Target, a SET domain-containing protein from the PVC group of bacteria: MTLVRIEIGQSAIHGIGCFAKEPIKKGQMVWRFDEQFDRVLKKEFVNSLPAGAKENLLTYAYVSKTTGDYILSSDDTKFTNHSNTPNISCFVPDGCTGNELVCFANQDIAIGEEMTNDYRDFDVDPYDVESVINGPVSLP

Starting antibody Fv: VH: EVKLVESGGDLVKPGGSLKLSCAASGFTVSYSDMSWVRQTPDKRLEWVATIYSVLNLIYYPDSVKGRFTISRDNAKNTLYLQIDSLKSEDTAIYFCARTNGKKLRVYWGQGTSVTVSS VL: DIVMTQSPATLSVTPGDRVSLSCRASQTVKDSLHWYQQKSHESPRLLIKFANMLASGIPSRFSGSGSGSDFTLSINSVEPEDVGVYYCQNTRNNQLTFGGGTKLEIK

Backbone model:
Amino acid sequence: MTLVRIEIGQSAIHGIGCFAKEPIKKGQMVWRFDEQFDRVLKKEFVNSLPAGAKENLLTYAYVSKTTGDYILSSDDTKFTNHSNTPNISCFVPDGCTGNELVCFANQDIAIGEEMTNDYRDFDVDPYDVESVINGPVSLP
Amino acid sequence: EVKLVESGGDLVKPGGSLKLSCAASGFTVSYSDMSWVRQTPDKRLEWVATIYSVLNLIYYPDSVKGRFTISRDNAKNTLYLQIDSLKSEDTAIYFCARTNGKKLRVYWGQGTSVTVSS
Amino acid sequence: DIVMTQSPATLSVTPGDRVSLSCRASQTVKDSLHWYQQKSHESPRLLIKFANMLASGIPSRFSGSGSGSDFTLSINSVEPEDVGVYYCQNTRNNQLTFGGGTKLEIK
């Protein structure tokens, strides 16, 4: 669930990105999981989805490192792109009820600046593990 | 299983037109970022078009802009590349690719051969 | 458009050698640089994404480094099956431009 005003737009990183609509201070919480607002999906259910719905979910959901469940943000924060040097840091806080992701600005973020996080900090990408290896196709 | 099958490659004269097709199975084209990449006879890879799944954003390199048009038919789960004003430099094997650029999952088709010759 | 330049054009090596392949961008691409391998009679295979992330199923002898405009693909102990052409690709500014390739050969 976003805690700041955001908008989507054309990204220099990939396709559509997520952008700040207000100034954000270093240390400010910008996102937290909310059990009523966000979606928690079990692996069994995701595997049963029609191909189109499954592909969409596997693109935008993350897999919780602690529960193995799929988590889909119910707002436009799902369009947040990856960076090796992000302006948002995400982690699961110790001792919190619910034991799920929170995200903080790790620097000041100006209006119109693209918001980014490092997907390695919070996502297990089962599609890469499940794909037949990213393998090449034999050419005739 | 993900599968991409290109078709419509042919021998054509300079100034001609061609429409390439890419039939997809095992995934939905409208929910995927799709690209056309060509391989020239000297084995260079050249990106020629991309259509993103969200808002249908379309991008081309300057070398083909105005001559190439990427499109898709969601009912047929098929990607297209319209190539107009063909030049000898357009001689290549044209690959359809599902790129899913957000998480960088990349799948390639087998390609279709286009030869532009007098 | 962003131009990607690879060197060397051809690299001839002995199995077990450590090799490094260079890729340079005409302007900064930050970390939006990826590496592909293409073997004879195959489509390209993604090796490295975002400069330094090993793609799923790729052997750990492959690694990527660099950021901005200068990037390196390293193979710490070349194996005979590594023969092929290696391409870098930019994706910054939605310009999916490839380098000219480096052909890796076994002596």

The site is mostly loops. Target residues Q10 to I16 face the heavy chain and light-chain CDR-L3, while heavy-chain CDR-H3 reaches toward target Y60, F79 and Y119. Light-chain CDR-L2 lies against target H82, N84 and R120, and the antibody framework meets the target's tail. Numbering is sequential along each chain, with no antibody scheme applied. All structures and binding outcomes here are computed predictions, not measurements.

## Candidate 1

Carrying heavy-chain Y52->T + K102->S and light-chain N93->F, the binder is predicted to bind worse than the starting design.

Heavy-chain K102 lies against target Y60, F79 and Y119 and hydrogen-bonds to Y119 and the backbone of K78 and T80. The short serine keeps only a contact with Y119. Threonine at heavy-chain 52 loses target H14 and just grazes G15, while light-chain F93 preserves the backbone hydrogen bond to target A12. Shrinking the heavy-chain side chains is the likely cost, and the start remains the working design.

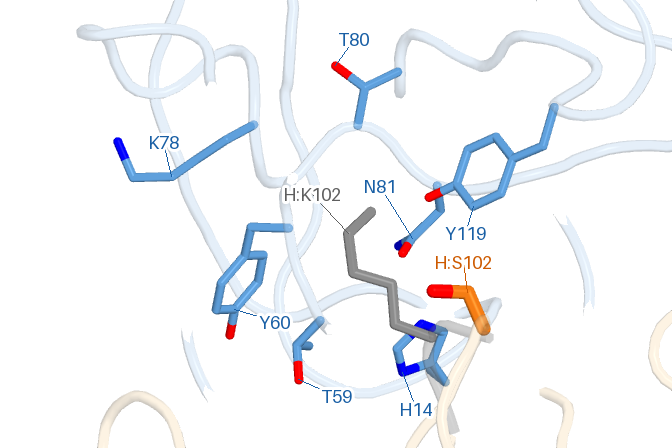
Heavy-chain K102->S near target Y60, K78, T80 and Y119, with the old side chain gray, the new one orange and target residues blue. The close-ups each come from a single predicted structure, whose polar contacts are dashed; the text follows the consensus of the predictions, so the two can differ.

## Candidate 2

Heavy-chain V54->L + Y59->F + G101->P probably leaves predicted affinity about where it was.

Leucine touches target I16 and F79 just as valine does. Phenylalanine, lacking tyrosine's hydroxyl, trades a hydrogen bond to target Q10 for simple contact, and proline sits more snugly against target H14 than glycine. These changes may each be minor or may cancel, and none is kept.

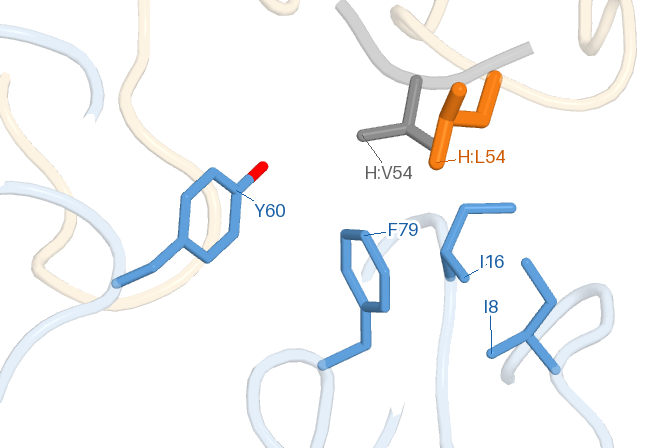
Heavy-chain V54->L beside target I16 and F79.

## Candidate 3

In the heavy-chain Y31->Q and light-chain N94->S variant, the binder's modelled hold on the target is essentially unchanged.

Glutamine takes over tyrosine's contact with target G52. Serine gives up the asparagine's hydrogen bonds to the backbone of target S11 and G15, which suggests they are dispensable. An exposed hydrogen bond often earns little, because water can satisfy the same groups. The working design stays.

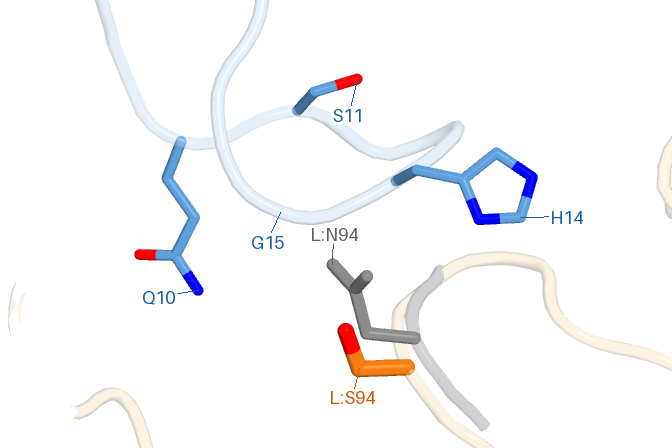
Light-chain N94->S near target S11 and G15.

## Candidate 4

Heavy-chain G101->D with light-chain F50->L + M53->N sharply reduces predicted binding relative to the working design.

Light-chain M53 rests against target H82 and R120, whereas asparagine hydrogen-bonds to R120 and leaves H82. Light-chain L50 keeps the phenylalanine's contacts, though without its ring. Heavy-chain D101 only brushes target H14, but puts a charge where a flexible glycine was, and neighbouring K102 shifts away from target Y119. Either less cover over H82 or a disturbed CDR-H3 could be responsible, and the set is dropped.

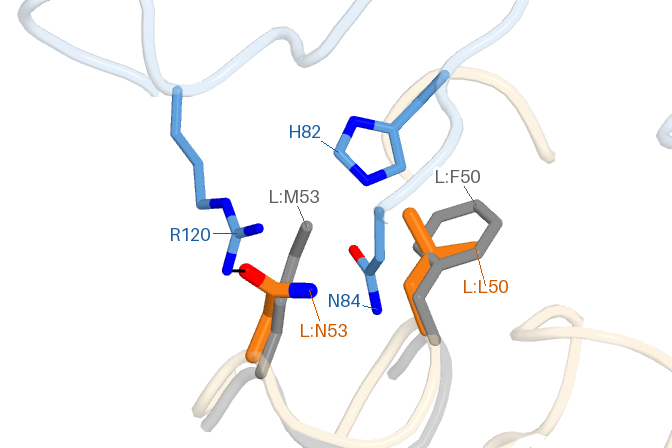
Light-chain M53->N + F50->L beside target H82, N84 and R120.

## Candidate 5

With heavy-chain D33->N and light-chain M53->T, the binder is expected to bind worse than the working design.

Heavy-chain N33 still hydrogen-bonds to target H14, although the negative charge is gone. Light-chain T53 repeats the asparagine's trade, giving up contact with target H82 for a hydrogen bond to R120. The recurrence suggests that a small polar group is a poor replacement for methionine's nonpolar surface, though the lost charge may also matter. Neither substitution is kept.

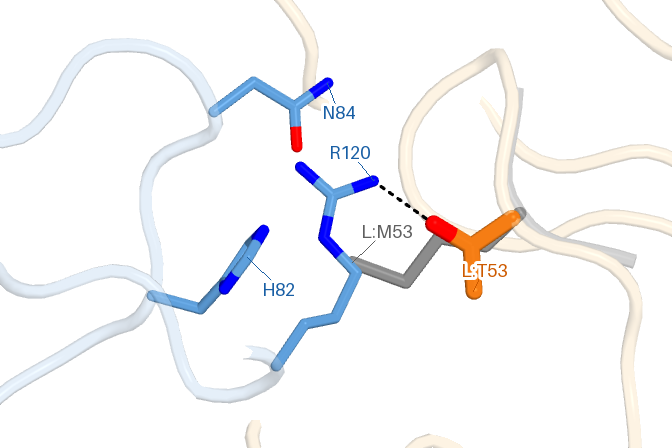
Light-chain M53->T beside target H82 and R120.

## Candidate 6

Light-chain M53->W + R92->Y registers as a possible affinity gain in the prediction.

Tryptophan keeps the contacts with target H82 and R120 and extends to Y119. Its broad indole suits a surface of aromatic rings and a flat guanidinium group, a reading consistent with both small polar replacements. At light-chain 92, arginine only skims target A12 and I13, while tyrosine settles against A12. Either could supply the gain, and both enter the working design.

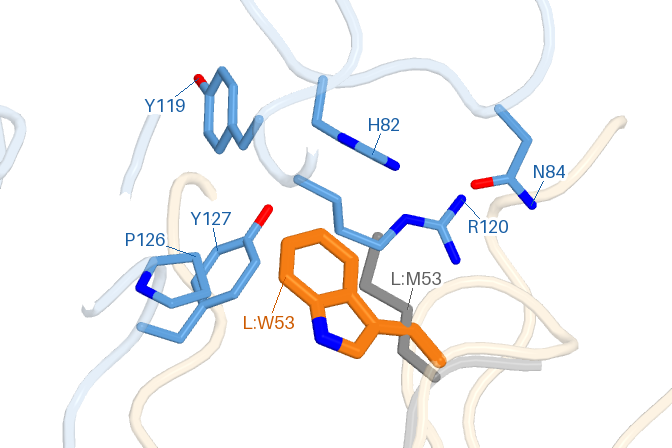
Light-chain M53->W with target H82, Y119 and R120.

## Candidate 7

In the heavy-chain L55->P + K102->R + Y107->N variant, the predicted hold on the target is stronger.

Proline keeps leucine's contact with target I16 and may stiffen CDR-H2. Arginine stays against target H14, F79 and Y119 but loses Y60 and the lysine's hydrogen bonds, and asparagine largely withdraws from target N134. Elsewhere, heavy-chain T28 and Y31 pick up target E55. The contacts at the substituted positions do not explain the improvement. All three substitutions are carried forward.

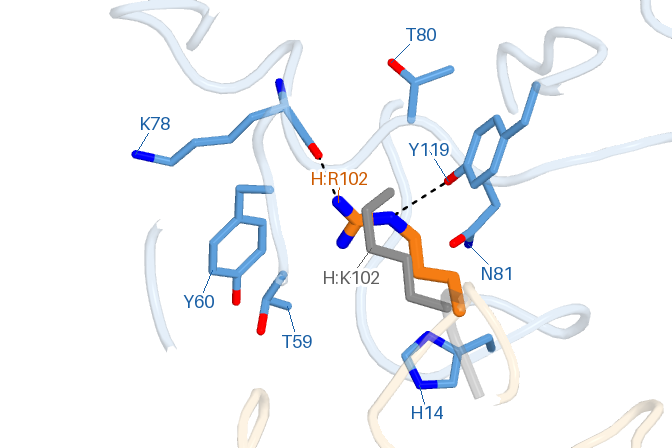
Heavy-chain K102->R among target H14, Y60, T80 and Y119.

## Candidate 8

Heavy-chain R102->Y + L104->F with light-chain S56->Y improves computed binding over the working design.

Heavy-chain Y102 leaves target Y119 but nestles among H14, I16, Y60, F79 and N81, and hydrogen-bonds to the I16 backbone. A ring with a polar tip suits a largely aromatic pocket with an accessible backbone group. Light-chain Y56 lies against nonpolar target V129 and V132, where serine touched D128. Heavy-chain F104, like the leucine, has no lasting target contact. The tyrosines are the plausible contributors, and all three substitutions join the working design.

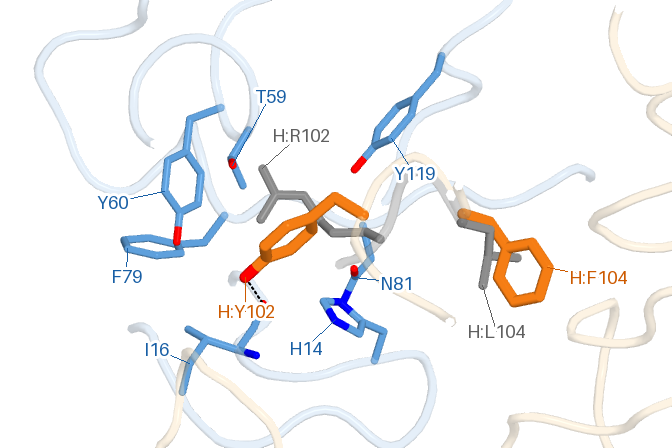
Heavy-chain R102->Y + L104->F, with target H14, I16, Y60, F79 and N81.

## Candidate 9

Carrying heavy-chain Y31->F + R98->Q and light-chain N52->Q, the binder is predicted to bind worse than the working design.

Heavy-chain F31 preserves contact with target G52 and E55, and heavy-chain Q98 loses only a glancing touch on target E130. The clearer change is at light-chain 52, where asparagine hydrogen-bonds to target N84 and R120 and glutamine merely leans on N84. An extra methylene may carry the amide past its partners. The set is not kept.

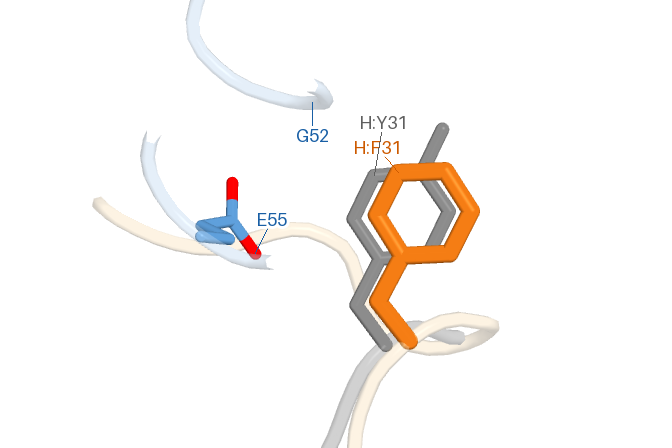
Heavy-chain Y31->F beside target G52 and E55.

## Candidate 10

Heavy-chain R105->H with light-chain D31->L + W53->T points to a large loss of predicted affinity.

The variant cannot be placed reliably on the target, so only the old contacts can guide us. Leucine cannot reproduce light-chain D31's side-chain hydrogen bonding to the target N84 backbone, and threonine removes the indole covering target H82, Y119 and R120. Heavy-chain R105 has only marginal contacts in the working design, making the light-chain substitutions the likelier causes. The working design stands.

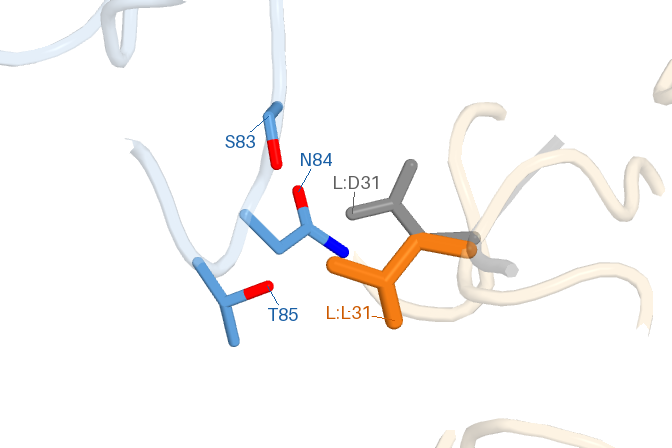
Light-chain D31->L near target S83, N84 and T85, with the variant laid onto the earlier design's pose.

## Candidate 11

In the heavy-chain Y102->N and light-chain Y92->F variant, the binder's modelled hold is weaker.

Light-chain F92 touches target A12 and I13 just as the tyrosine now does. Heavy-chain N102, however, loses the hydrogen bond to target I16 and only brushes H14, N81, H82 and Y119. As with serine earlier, a short polar side chain seems to leave this pocket underfilled. Both tyrosines stay.

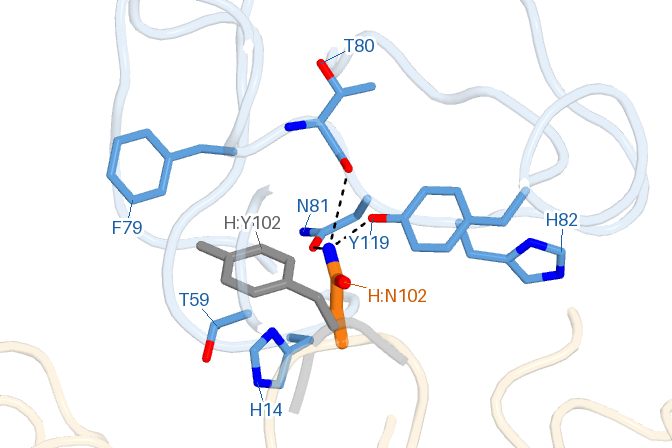
Heavy-chain Y102->N near target H14, N81, H82 and Y119.

## Candidate 12

Heavy-chain F27->N + D33->W + R98->Q reduces predicted binding relative to the working design.

Asparagine gains a hydrogen bond to target E55, which phenylalanine hardly reaches, and glutamine again makes no lasting contact. Tryptophan replaces aspartate's hydrogen bond to target H14 with plain contact. Meanwhile, heavy-chain Y31 loses target G52 and E55, and heavy-chain V54 loses target I16, so the new ring may be crowding the loops. None of these substitutions is kept.

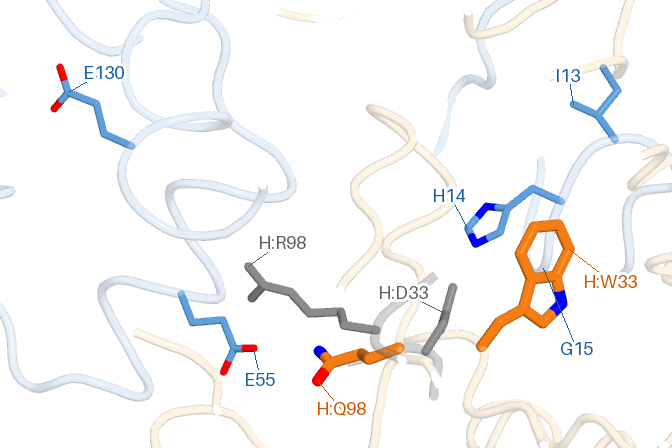
Heavy-chain D33->W + R98->Q, with target H14, E55 and E130.

## Candidate 13

With heavy-chain Y102->F and light-chain Y92->K, the binder is expected to bind worse than the working design.

Phenylalanine still occupies the pocket, touching target H14, Y60, F79, N81 and Y119, but without the hydroxyl it loses I16 and its backbone hydrogen bond. Lysine, much like the original arginine, only grazes target A12. Both the hydroxyl and the ring at light-chain 92 may matter, but this pairing cannot separate them. The working design is unchanged.

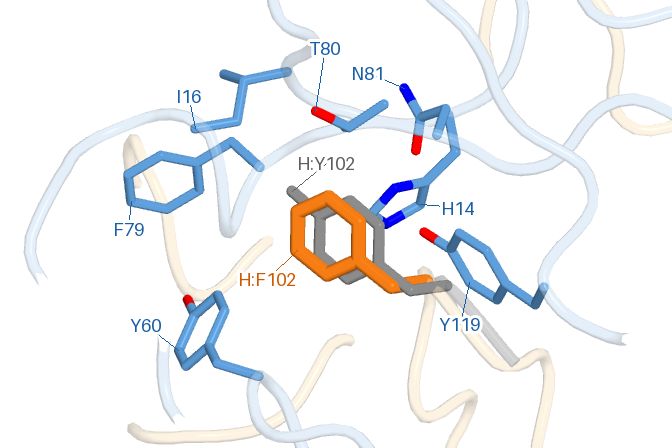
Heavy-chain Y102->F among target H14, I16, Y60, F79 and Y119.

## Candidate 14

Heavy-chain P55->K + Y102->L with light-chain S32->K signals a large drop in predicted affinity.

Heavy-chain K55 gives up proline's close fit against target G15 and I16. Heavy-chain L102 touches target T59, Y60, N81 and Y119 but loses H14, I16 and F79, so nonpolar bulk alone seems insufficient. Light-chain K32 gains contact with target I13 and a hydrogen bond to the H82 backbone, apparently too little to compensate. The set is dropped.

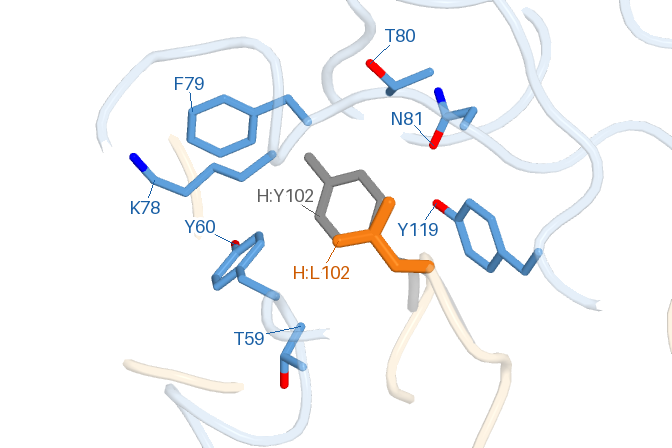
Heavy-chain Y102->L among target T59, Y60, F79, N81 and Y119.

## The resulting design

Candidate 8 is the best overall, with a confidently modelled interface and far better predicted binding than the start. It carries heavy-chain L55->P + K102->Y + L104->F + Y107->N and light-chain M53->W + S56->Y + R92->Y.

Its sequence: VH: EVKLVESGGDLVKPGGSLKLSCAASGFTVSYSDMSWVRQTPDKRLEWVATIYSVPNLIYYPDSVKGRFTISRDNAKNTLYLQIDSLKSEDTAIYFCARTNGYKFRVNWGQGTSVTVSS VL: DIVMTQSPATLSVTPGDRVSLSCRASQTVKDSLHWYQQKSHESPRLLIKFANWLAYGIPSRFSGSGSGSDFTLSINSVEPEDVGVYYCQNTYNNQLTFGGGTKLEIK

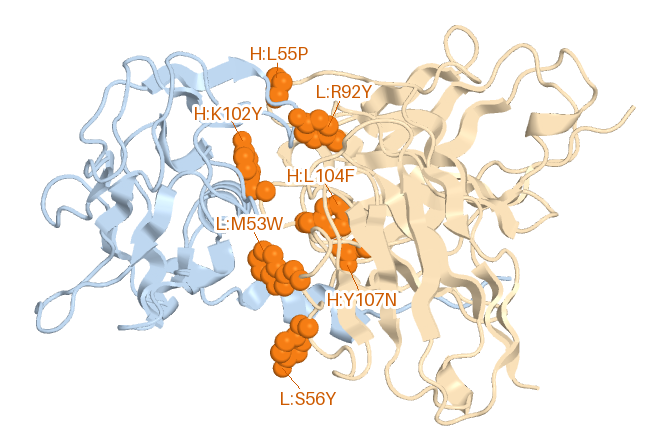
The whole final complex, with the target pale blue, the binder pale orange and side chains that differ from the start as orange spheres.

## What this target wants

Every candidate changes several residues, so preferences at single positions are inferences. The predictions chiefly favor tyrosine at heavy-chain 102, filling the pocket of target H14, Y60, F79 and N81 while hydrogen-bonding to the I16 backbone, and tryptophan at light-chain 53, covering target H82, Y119 and R120. They also favor tyrosines at light-chain 56 and 92, against the nonpolar target patches V129/V132 and A12/I13, and a compact proline at heavy-chain 55 beside target G15 and I16.

Around these, the predictions favor keeping short polar partners: heavy-chain D33 for target H14, light-chain D31 for target N84, and light-chain N52 for target N84 and R120. Heavy-chain K103's salt bridge to target D123 and the framework contacts with the target's tail persist but are untested.

They argue against small polar residues at heavy-chain 102 or light-chain 53, against replacing heavy-chain Y102 with leucine or phenylalanine, and against lysine at heavy-chain 55 or light-chain 92. A new hydrogen bond is generally not predicted to repay the loss of a well-fitted surface.